# Replacing side chains on a nanobody designed against YhbY

The target was the bacterial ribosome assembly RNA-binding protein YhbY: MKLNPSSLSSKQVKHLRALAHSIKPLLLVGKNGLTETFIQQTQKTLEDHELVKVKIIPTSSEVIKDVAEVLEKSVPCHIAQKIGKTIVIYNQREKDPVIVLPK

The starting binder was a 121-residue nanobody: EVQLVESGGGLVQAGGSLRLSCAASGRTDSIILMGWFRQAPGKERTFVARILLSSDSTYYADSVKGRFTISRDNAKNTVYLQMNSLKPEDTAIYYCAALAYTTPYNAKWYWGQGTQVTVSS

The predicted pose of the binder on its target:
Amino acid sequence: MKLNPSSLSSKQVKHLRALAHSIKPLLLVGKNGLTETFIQQTQKTLEDHELVKVKIIPTSSEVIKDVAEVLEKSVPCHIAQKIGKTIVIYNQREKDPVIVLPK
Amino acid sequence: EVQLVESGGGLVQAGGSLRLSCAASGRTDSIILMGWFRQAPGKERTFVARILLSSDSTYYADSVKGRFTISRDNAKNTVYLQMNSLKPEDTAIYYCAALAYTTPYNAKWYWGQGTQVTVSS
């Protein structure tokens, strides 16, 4: 069972989307889809960066809705954006947060 | 806490068919997806197919698309891999896998013991 302690407001989501505009995708979903290694790497990358762009590469047949569902259920994160082949995910670090969300 | 048991492997001639089954037990309500992976001798385990339990949405490796079909029964505790038009390169140990919740905001992969599929020419 997955607990959902809070959701992001519309203002907070807009802020994250603006920040995400200029970042490069650090996570790629390839032809093998959602692997054990990919899920583990997602957890570590979020701990390091808080805001991460995930791209489904053109040769992958994975569906963005499926990827987003699995990530949201399997990794502590919020989905800030789903557009085209790109998903923006966010998780604020408990220690030394970098991104300040508007109120 | 999730146990997976595969069955249905065996020896089959090229062009033949086999149906693998994977029965899940334990905390099955926590399963997000189930799938099949395979490992040929001396090679790494590779993805074959997966099914999301929420929607029955499927995804296949290119090498098996059109020949293999992943499905599950309505009870949602057993997953099948129907393998048609088998080729010698399909020879491998086939593993059932499940990604399931463990605690809030976390999930873990669970693996079966594997079932051997051998395709002779």
């Amino acid at each position: 069972m997955k607990l959902n302690p809070s959701s992001l407001s519309s203002k907070q989501v807009k802020h994250l989307r603006a920040l995400a505009h200029s970042i490069k995708p650090l996570l790629l979903v390839g032809k093998n889809g959602l692997t054990e290694t990919f899920i583990q790497q997602t957890q570590k990358t979020l701990e390091d960066h808080e805001l991460v762009k995930v791209k489904i590469i053109p040769t992958s047949s994975e569906v963005i809705k499926d990827v987003a569902e699995v990530l949201e259920k399997s990794v502590p994160c919020h989905i800030a954006q789903k557009i085209g082949k790109t998903i923006v995910i966010y998780n604020q670090r408990e220690k030394d947060p970098v991104i300040v969300l508007p109120k | 806490e999730v146990q997976l048991v595969e069955s249905g492997g065996g020896l089959v001639q090229a062009g033949g068919s086999l149906r693998l089954s994977c029965a899940a037990s334990g905390r099955t309500d926590s399963i997000i997806l189930m799938g099949w992976f395979r490992q040929a001798p001396g090679k790494e385990r590779t993805f074959v197919a997966r099914i999301l339990l929420s929607s029955d949405s499927t995804y296949y490796a290119d090498s098996v698309k059109g020949r293999f079909t992943i499905s599950r029964d309505n009870a949602k505790n057993t997953v099948y891999l129907q393998m048609n038009s088998l080729k010698p390169e399909d020879t491998a140990i086939y593993y059932c896998a499940a990604l399931a919740y463990t605690t809030p905001y976390n999930a873990k992969w669970y693996w079966g013991q594997g079932t051997q599929v051998t395709v002779s020419s």

Numbering is sequential along each chain and follows no antibody scheme. The site on YhbY included an acidic patch (E62, D66 and E69), a helical surface around V70, K73 and S74, a stretch from K31 to Q43, and the N-terminus. The binder's CDR2 loop faced the acidic patch, CDR1 lay against the helical surface, and CDR3 spread from the target's N-terminus to its E36.

Every structure and every change in binding described here was computed, not measured. Each variant was made from the baseline, the best design so far, and compared with it.

## P104D and W109R

The P104D and W109R replacements severely compromised predicted affinity. In CDR3, W109 had rested against the target's T35 and E36, and arginine kept only E36. P104 had grazed the target's L3, while aspartate found no lasting partner. Losing the broad tryptophan ring may have mattered, but neither replacement was tested alone, and both were dropped.

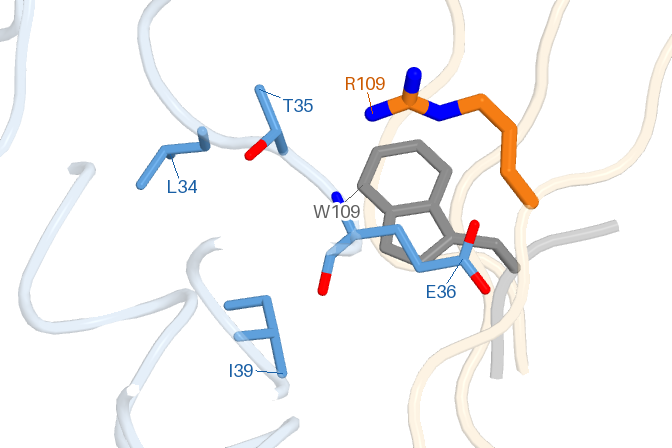
W109R near the target's L34, T35, E36 and I39, with the old side chain gray, the new one orange and target residues blue. These views use one predicted model apiece and draw its polar contacts as dashes; the text goes by what most predictions agree on, which may be fewer bonds.

## Y59F and P104M

With Y59F and P104M, modelled affinity held about steady, and the baseline stayed. Phenylalanine lacks tyrosine's hydroxyl, so this CDR2 position lost its hydrogen bonds to the target's S60 and K31 backbone. The ring still lay against the target's K31, G33, S61 and E62, suggesting those bonds were dispensable. M104 made no persistent contact.

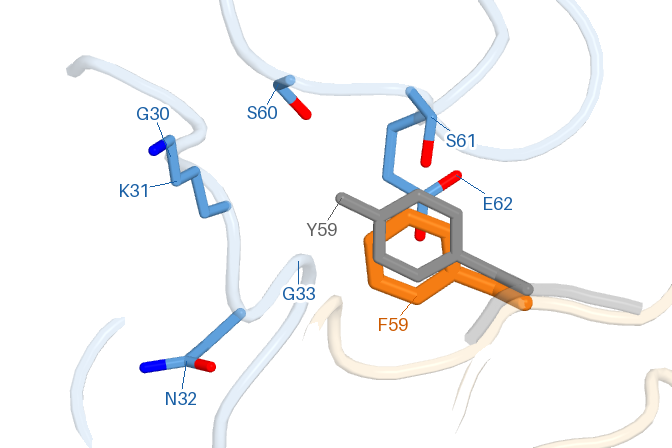
Y59F beside the target's G30 to G33 and S60 to E62.

## R50G and W109F

R50G and W109F were predicted to leave the nanobody binding far less tightly. R50, in CDR2, had formed salt bridges with the target's E62 and D66, which glycine cannot make, and phenylalanine offers a smaller ring than W109. The variant could not be placed reliably on YhbY, so these explanations are inferences.

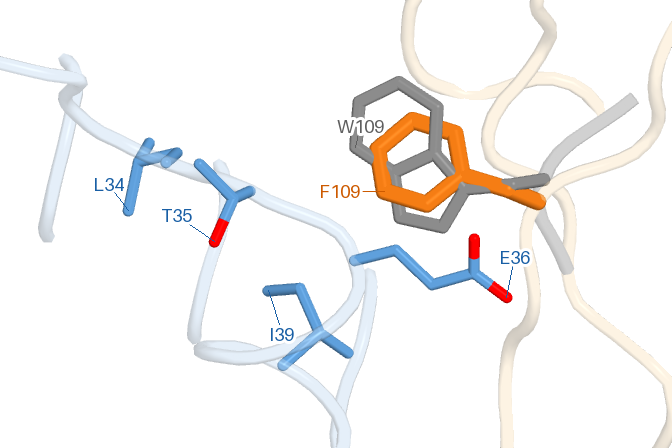
W109F with the target's L34, T35, E36 and I39.

## R50K and Y105D

The binding prediction for R50K and Y105D was a large loss, with no dependable model of the complex. Lysine keeps the positive charge but may bridge two acids less well than arginine's forked tip. Aspartate also removed a CDR3 ring that had touched the target's K2, L3, P5 and P76.

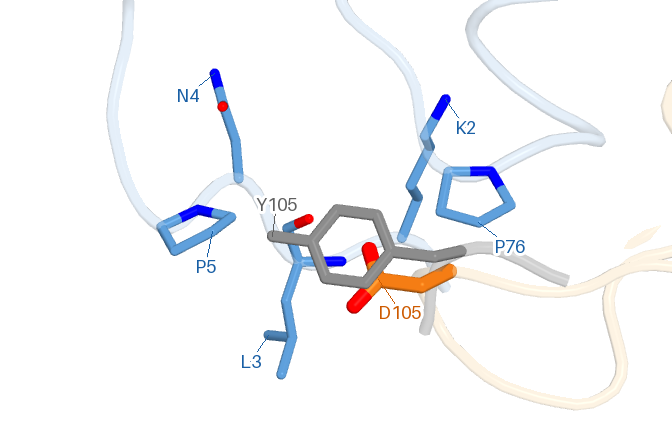
Y105D, laid onto the baseline's pose, near the target's K2 to P5 and P76.

## L52S and L99A

The L52S and L99A replacements sharply reduced expected affinity. L52 in CDR2 had leaned on the target's D66, and L99 in CDR3 on its S74. Shortening both leucines plausibly removed useful packing, although the new binding geometry was too uncertain to show it.

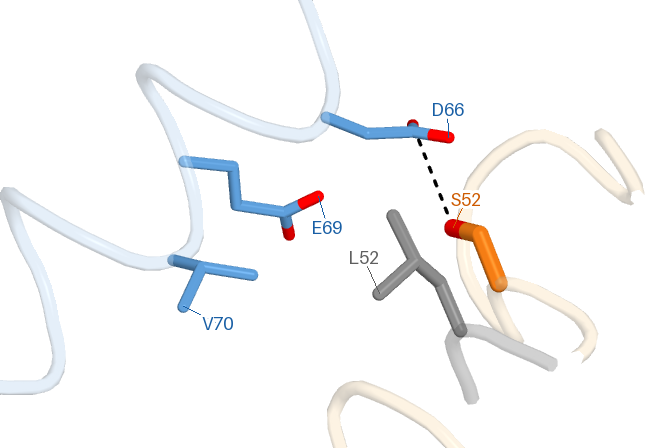
L52S next to the target's D66, E69 and V70.

## L52D and Y59Q

When the binder took on L52D and Y59Q, computed affinity fell steeply, and no convincing bound arrangement emerged. Aspartate put a negative charge at a position facing the target's D66, where repulsion seems likely. Glutamine meanwhile gave up the ring that had covered two target loops.

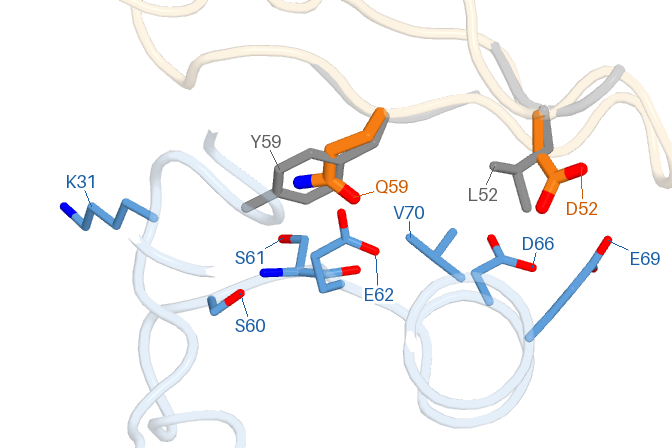
Y59Q and L52D, laid onto the baseline's pose, with the target's K31, S61, E62, D66 and E69.

## R50I and N106Q

R50I and N106Q were expected to make binding far weaker. Isoleucine cannot form salt bridges with the target's E62 and D66, and glutamine lengthened a CDR3 side chain that had hydrogen-bonded to the target's Q43. There was no trustworthy structure from which to read the new contacts.

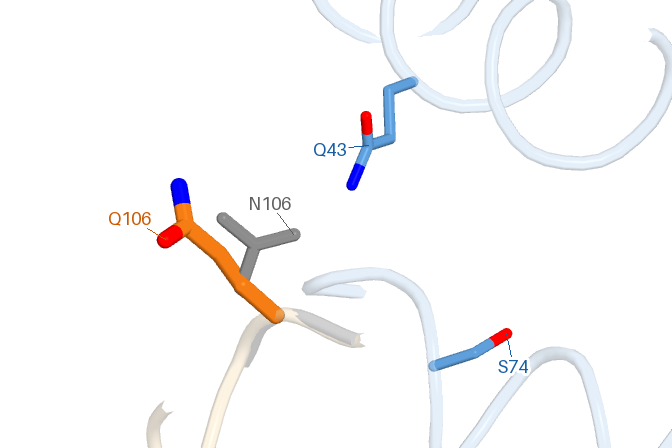
N106Q, laid onto the baseline's pose, near the target's Q43 and S74.

## R50K and Y59K

For R50K and Y59K, the computed verdict was a large loss, with the binder's placement unresolved. Two lysines might seem suited to an acidic patch, but charge alone apparently could not replace the arginine's geometry and the tyrosine's packing. The starting design remained the baseline.

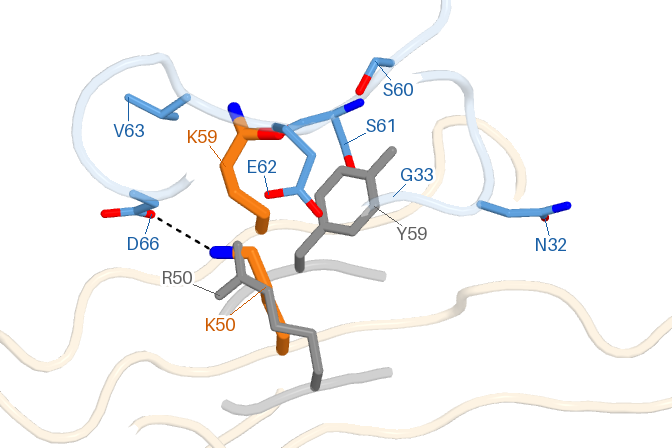
Y59K and R50K with the target's N32, G33, S60 to V63 and D66.

## N106Q and A107G

The N106Q and A107G replacements boosted predicted affinity, and both entered the baseline. Position 106 traded its hydrogen bond to the target's Q43 for contact with P76. G107 lost alanine's packing against the target's S74 but kept the hydrogen bond between their backbones, and the binder's I32 gained contact with the target's V70. Glycine's flexibility may have helped CDR3 settle, though the two effects were not separated. The result also pointed to R50I as the likelier cause of the earlier loss involving N106Q.

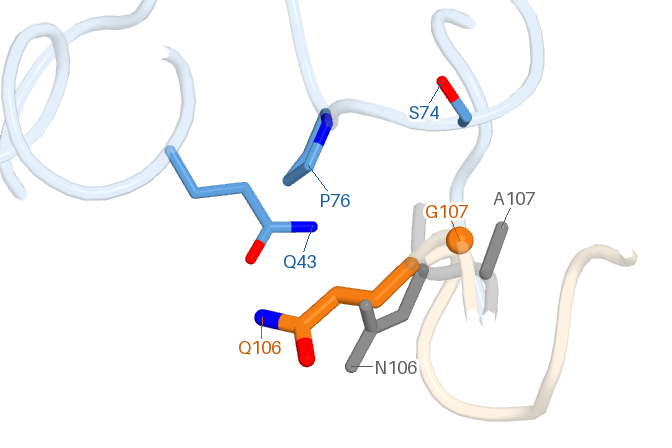
N106Q and A107G beside the target's Q43, S74 and P76.

## Y105W

With Y105W alone, modelled affinity stayed about level, and tyrosine was kept. The larger ring touched the target's L3 where the baseline's had touched P5, and the binder's Q106 lost contact with P76. Extra aromatic surface seemed only to move contacts around.

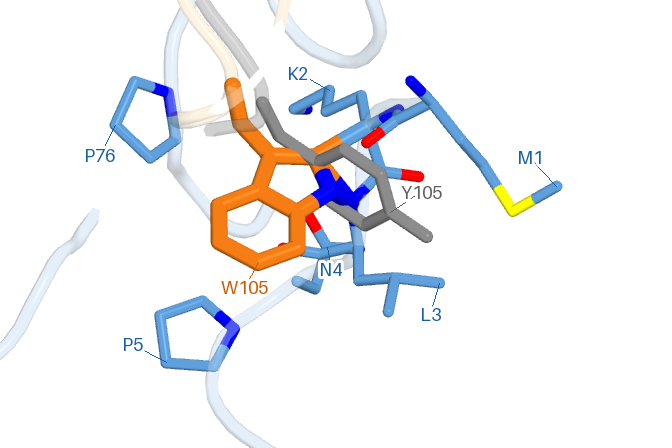
Y105W near the target's M1 to P5 and P76.

## Y105K and W109T

Y105K and W109T were predicted to leave the nanobody binding about as tightly, and neither was adopted. K105 lay along the target's K73 to P76 and hydrogen-bonded to its E72 backbone, while T109 kept contact with E36 but lost T35. The lysine may have offset a cost at position 109, or tryptophan may not have been essential.

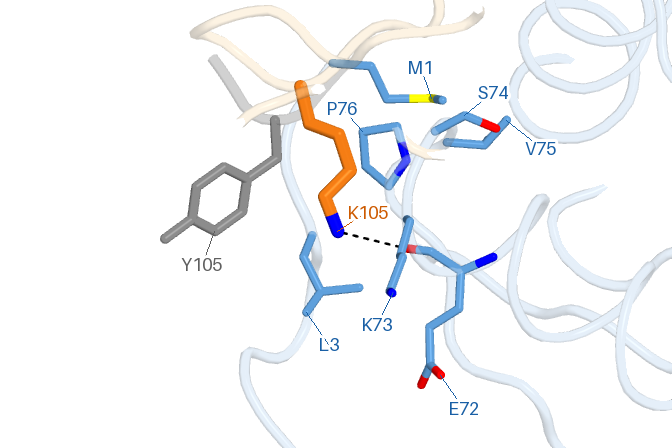
Y105K with the target's M1, L3 and E72 to P76.

## S54L

The binding prediction for S54L was a loss, so serine stayed. Its hydroxyl had formed a hydrogen bond from CDR2 to the target's E69, whereas leucine only brushed E69 and K73. A nonpolar side chain cannot donate a hydrogen bond to a carboxylate, which probably explains the decline.

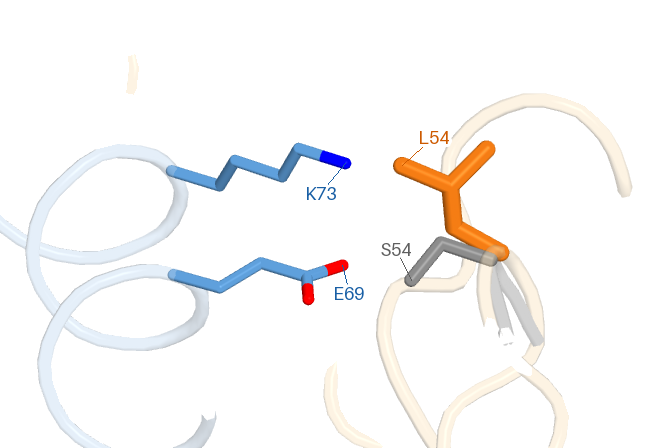
S54L facing the target's E69 and K73.

## P104L and Y105N

The P104L and Y105N replacements raised computed affinity and were carried forward. Their own contacts did little to explain why: L104, like the proline, had no stable partner, and N105 only skimmed the target's K73 and P76. Elsewhere, the binder's L99 reached the target's I39, and the G107 backbone gained a hydrogen bond to the target's Q43, although Q106 lost P76. Removing a rigid proline and a bulky ring may have let CDR3 fit better as a whole.

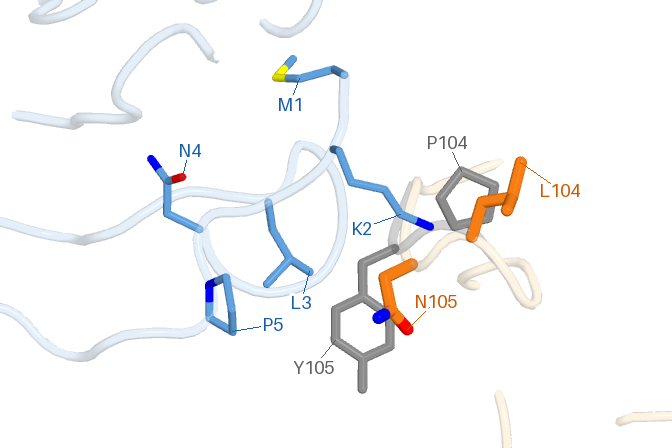
Y105N and P104L near the target's M1 to P5.

## Y59R

When Y59R was introduced, predicted affinity rose, and this variant became the baseline. Arginine gave up tyrosine's packing and its hydrogen bonds to the target's K31 and S60, bonding to the S61 backbone instead. The binder's Y60 backbone also bonded to S61, while its Y101 regained the target's M1 and its N105 bonded to the K2 backbone.

A long, positive hydrogen-bond donor plausibly suits the edge of the acidic patch, although R59 formed no salt bridge. Lysine here had fared poorly, but only in company with R50K.

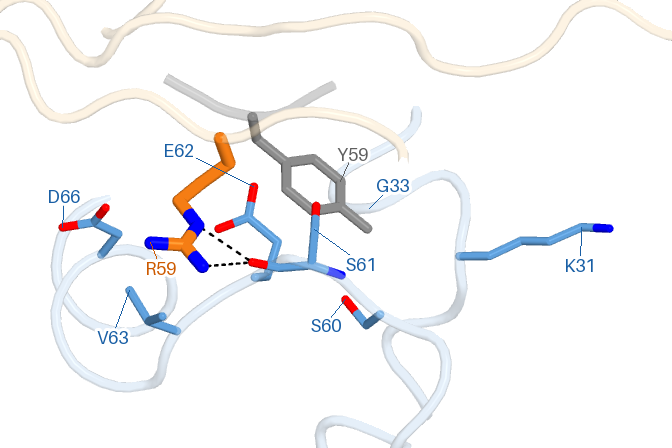
Y59R among the target's K31, G33, S60 to V63 and D66.

## L52F and N105S

L52F and N105S were expected to loosen binding greatly, and both were discarded. F52 kept the target's D66 and E69 and added V70, but the binder's L33 lost V70, its I32 lost S74, and its F47 lost a backbone hydrogen bond to N32. S105 touched the target's P76 instead of bonding to K2. The larger ring may have displaced its neighbours, though serine could share the blame.

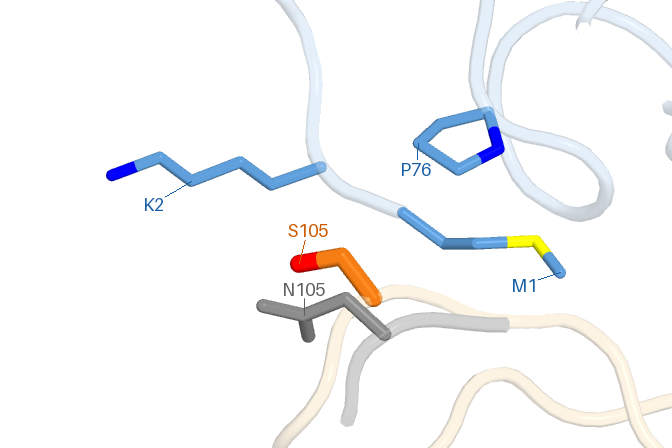
N105S with the target's M1, K2 and P76.

## L33Y and N105R

For L33Y and N105R, the modelled result was a loss, leaving the baseline unchanged. In CDR1, Y33 still touched the target's V70 and added a hydrogen bond to its L34 backbone. However, R105 had no consistent contact, and the binder's G107 and W109 lost hydrogen bonds to the target's Q43 and L34, respectively. The new bond apparently did not pay for the disruption in CDR3.

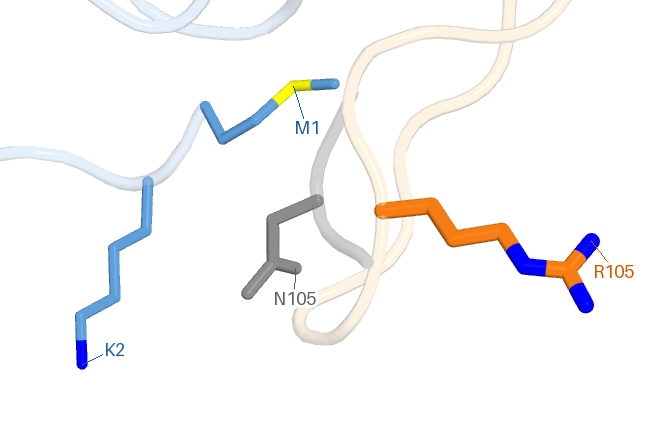
N105R near the target's M1 and K2.

## N105D

The N105D replacement largely spared predicted affinity, and asparagine was retained. Aspartate lost the hydrogen bond to the target's K2 backbone and made only glancing contact with K2, K73 and P76. The binder's Y101 also lost M1, suggesting that these contacts with the target's N-terminus contributed little.

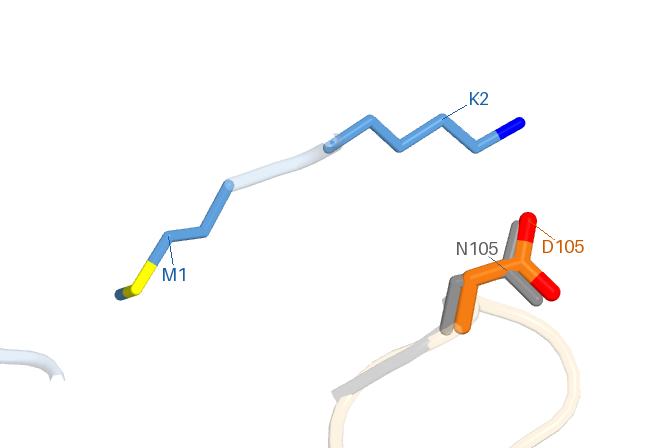
N105D beside the target's M1 and K2.

## What YhbY wants from a binder

The best design carried Y59R, P104L, Y105N, N106Q and A107G, and its predicted binding was far better than that of the starting nanobody.

Its sequence was: EVQLVESGGGLVQAGGSLRLSCAASGRTDSIILMGWFRQAPGKERTFVARILLSSDSTRYADSVKGRFTISRDNAKNTVYLQMNSLKPEDTAIYYCAALAYTTLNQGKWYWGQGTQVTVSS

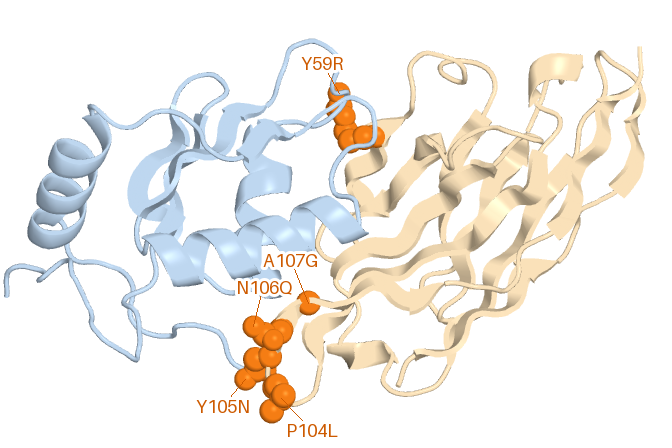
The whole final complex, with the target pale blue, the binder pale orange and side chains that differ from the start as orange spheres.

The predictions favored a CDR2 that meets the acidic patch with positive charge and hydrogen-bond donors. On the binder, that meant R50 bridging the target's E62 and D66, S54 and S57 bonding to E69 and D66, and R59 reaching the S61 backbone. They also favored a medium-sized nonpolar leucine at position 52. Every variant that replaced R50 or L52 did far worse, although each carried a second replacement.

Along the target's helices, the favored design used nonpolar I32, L33 and L99 for packing, with the backbone of a small G107 bonding to the target's Q43 and S74. The binder's W109 covered the target's L34 to E36, though threonine was tolerated alongside Y105K. Position 105 accepted varied chemistry, so the fit of the whole loop may matter more than that side chain.

The predictions argued against giving up R50, putting an acid at position 52 or changing its size, and swapping the hydroxyl at 54 for a greasy side chain. They also disfavored variants in which a bulkier residue gained a local contact while contacts elsewhere were lost.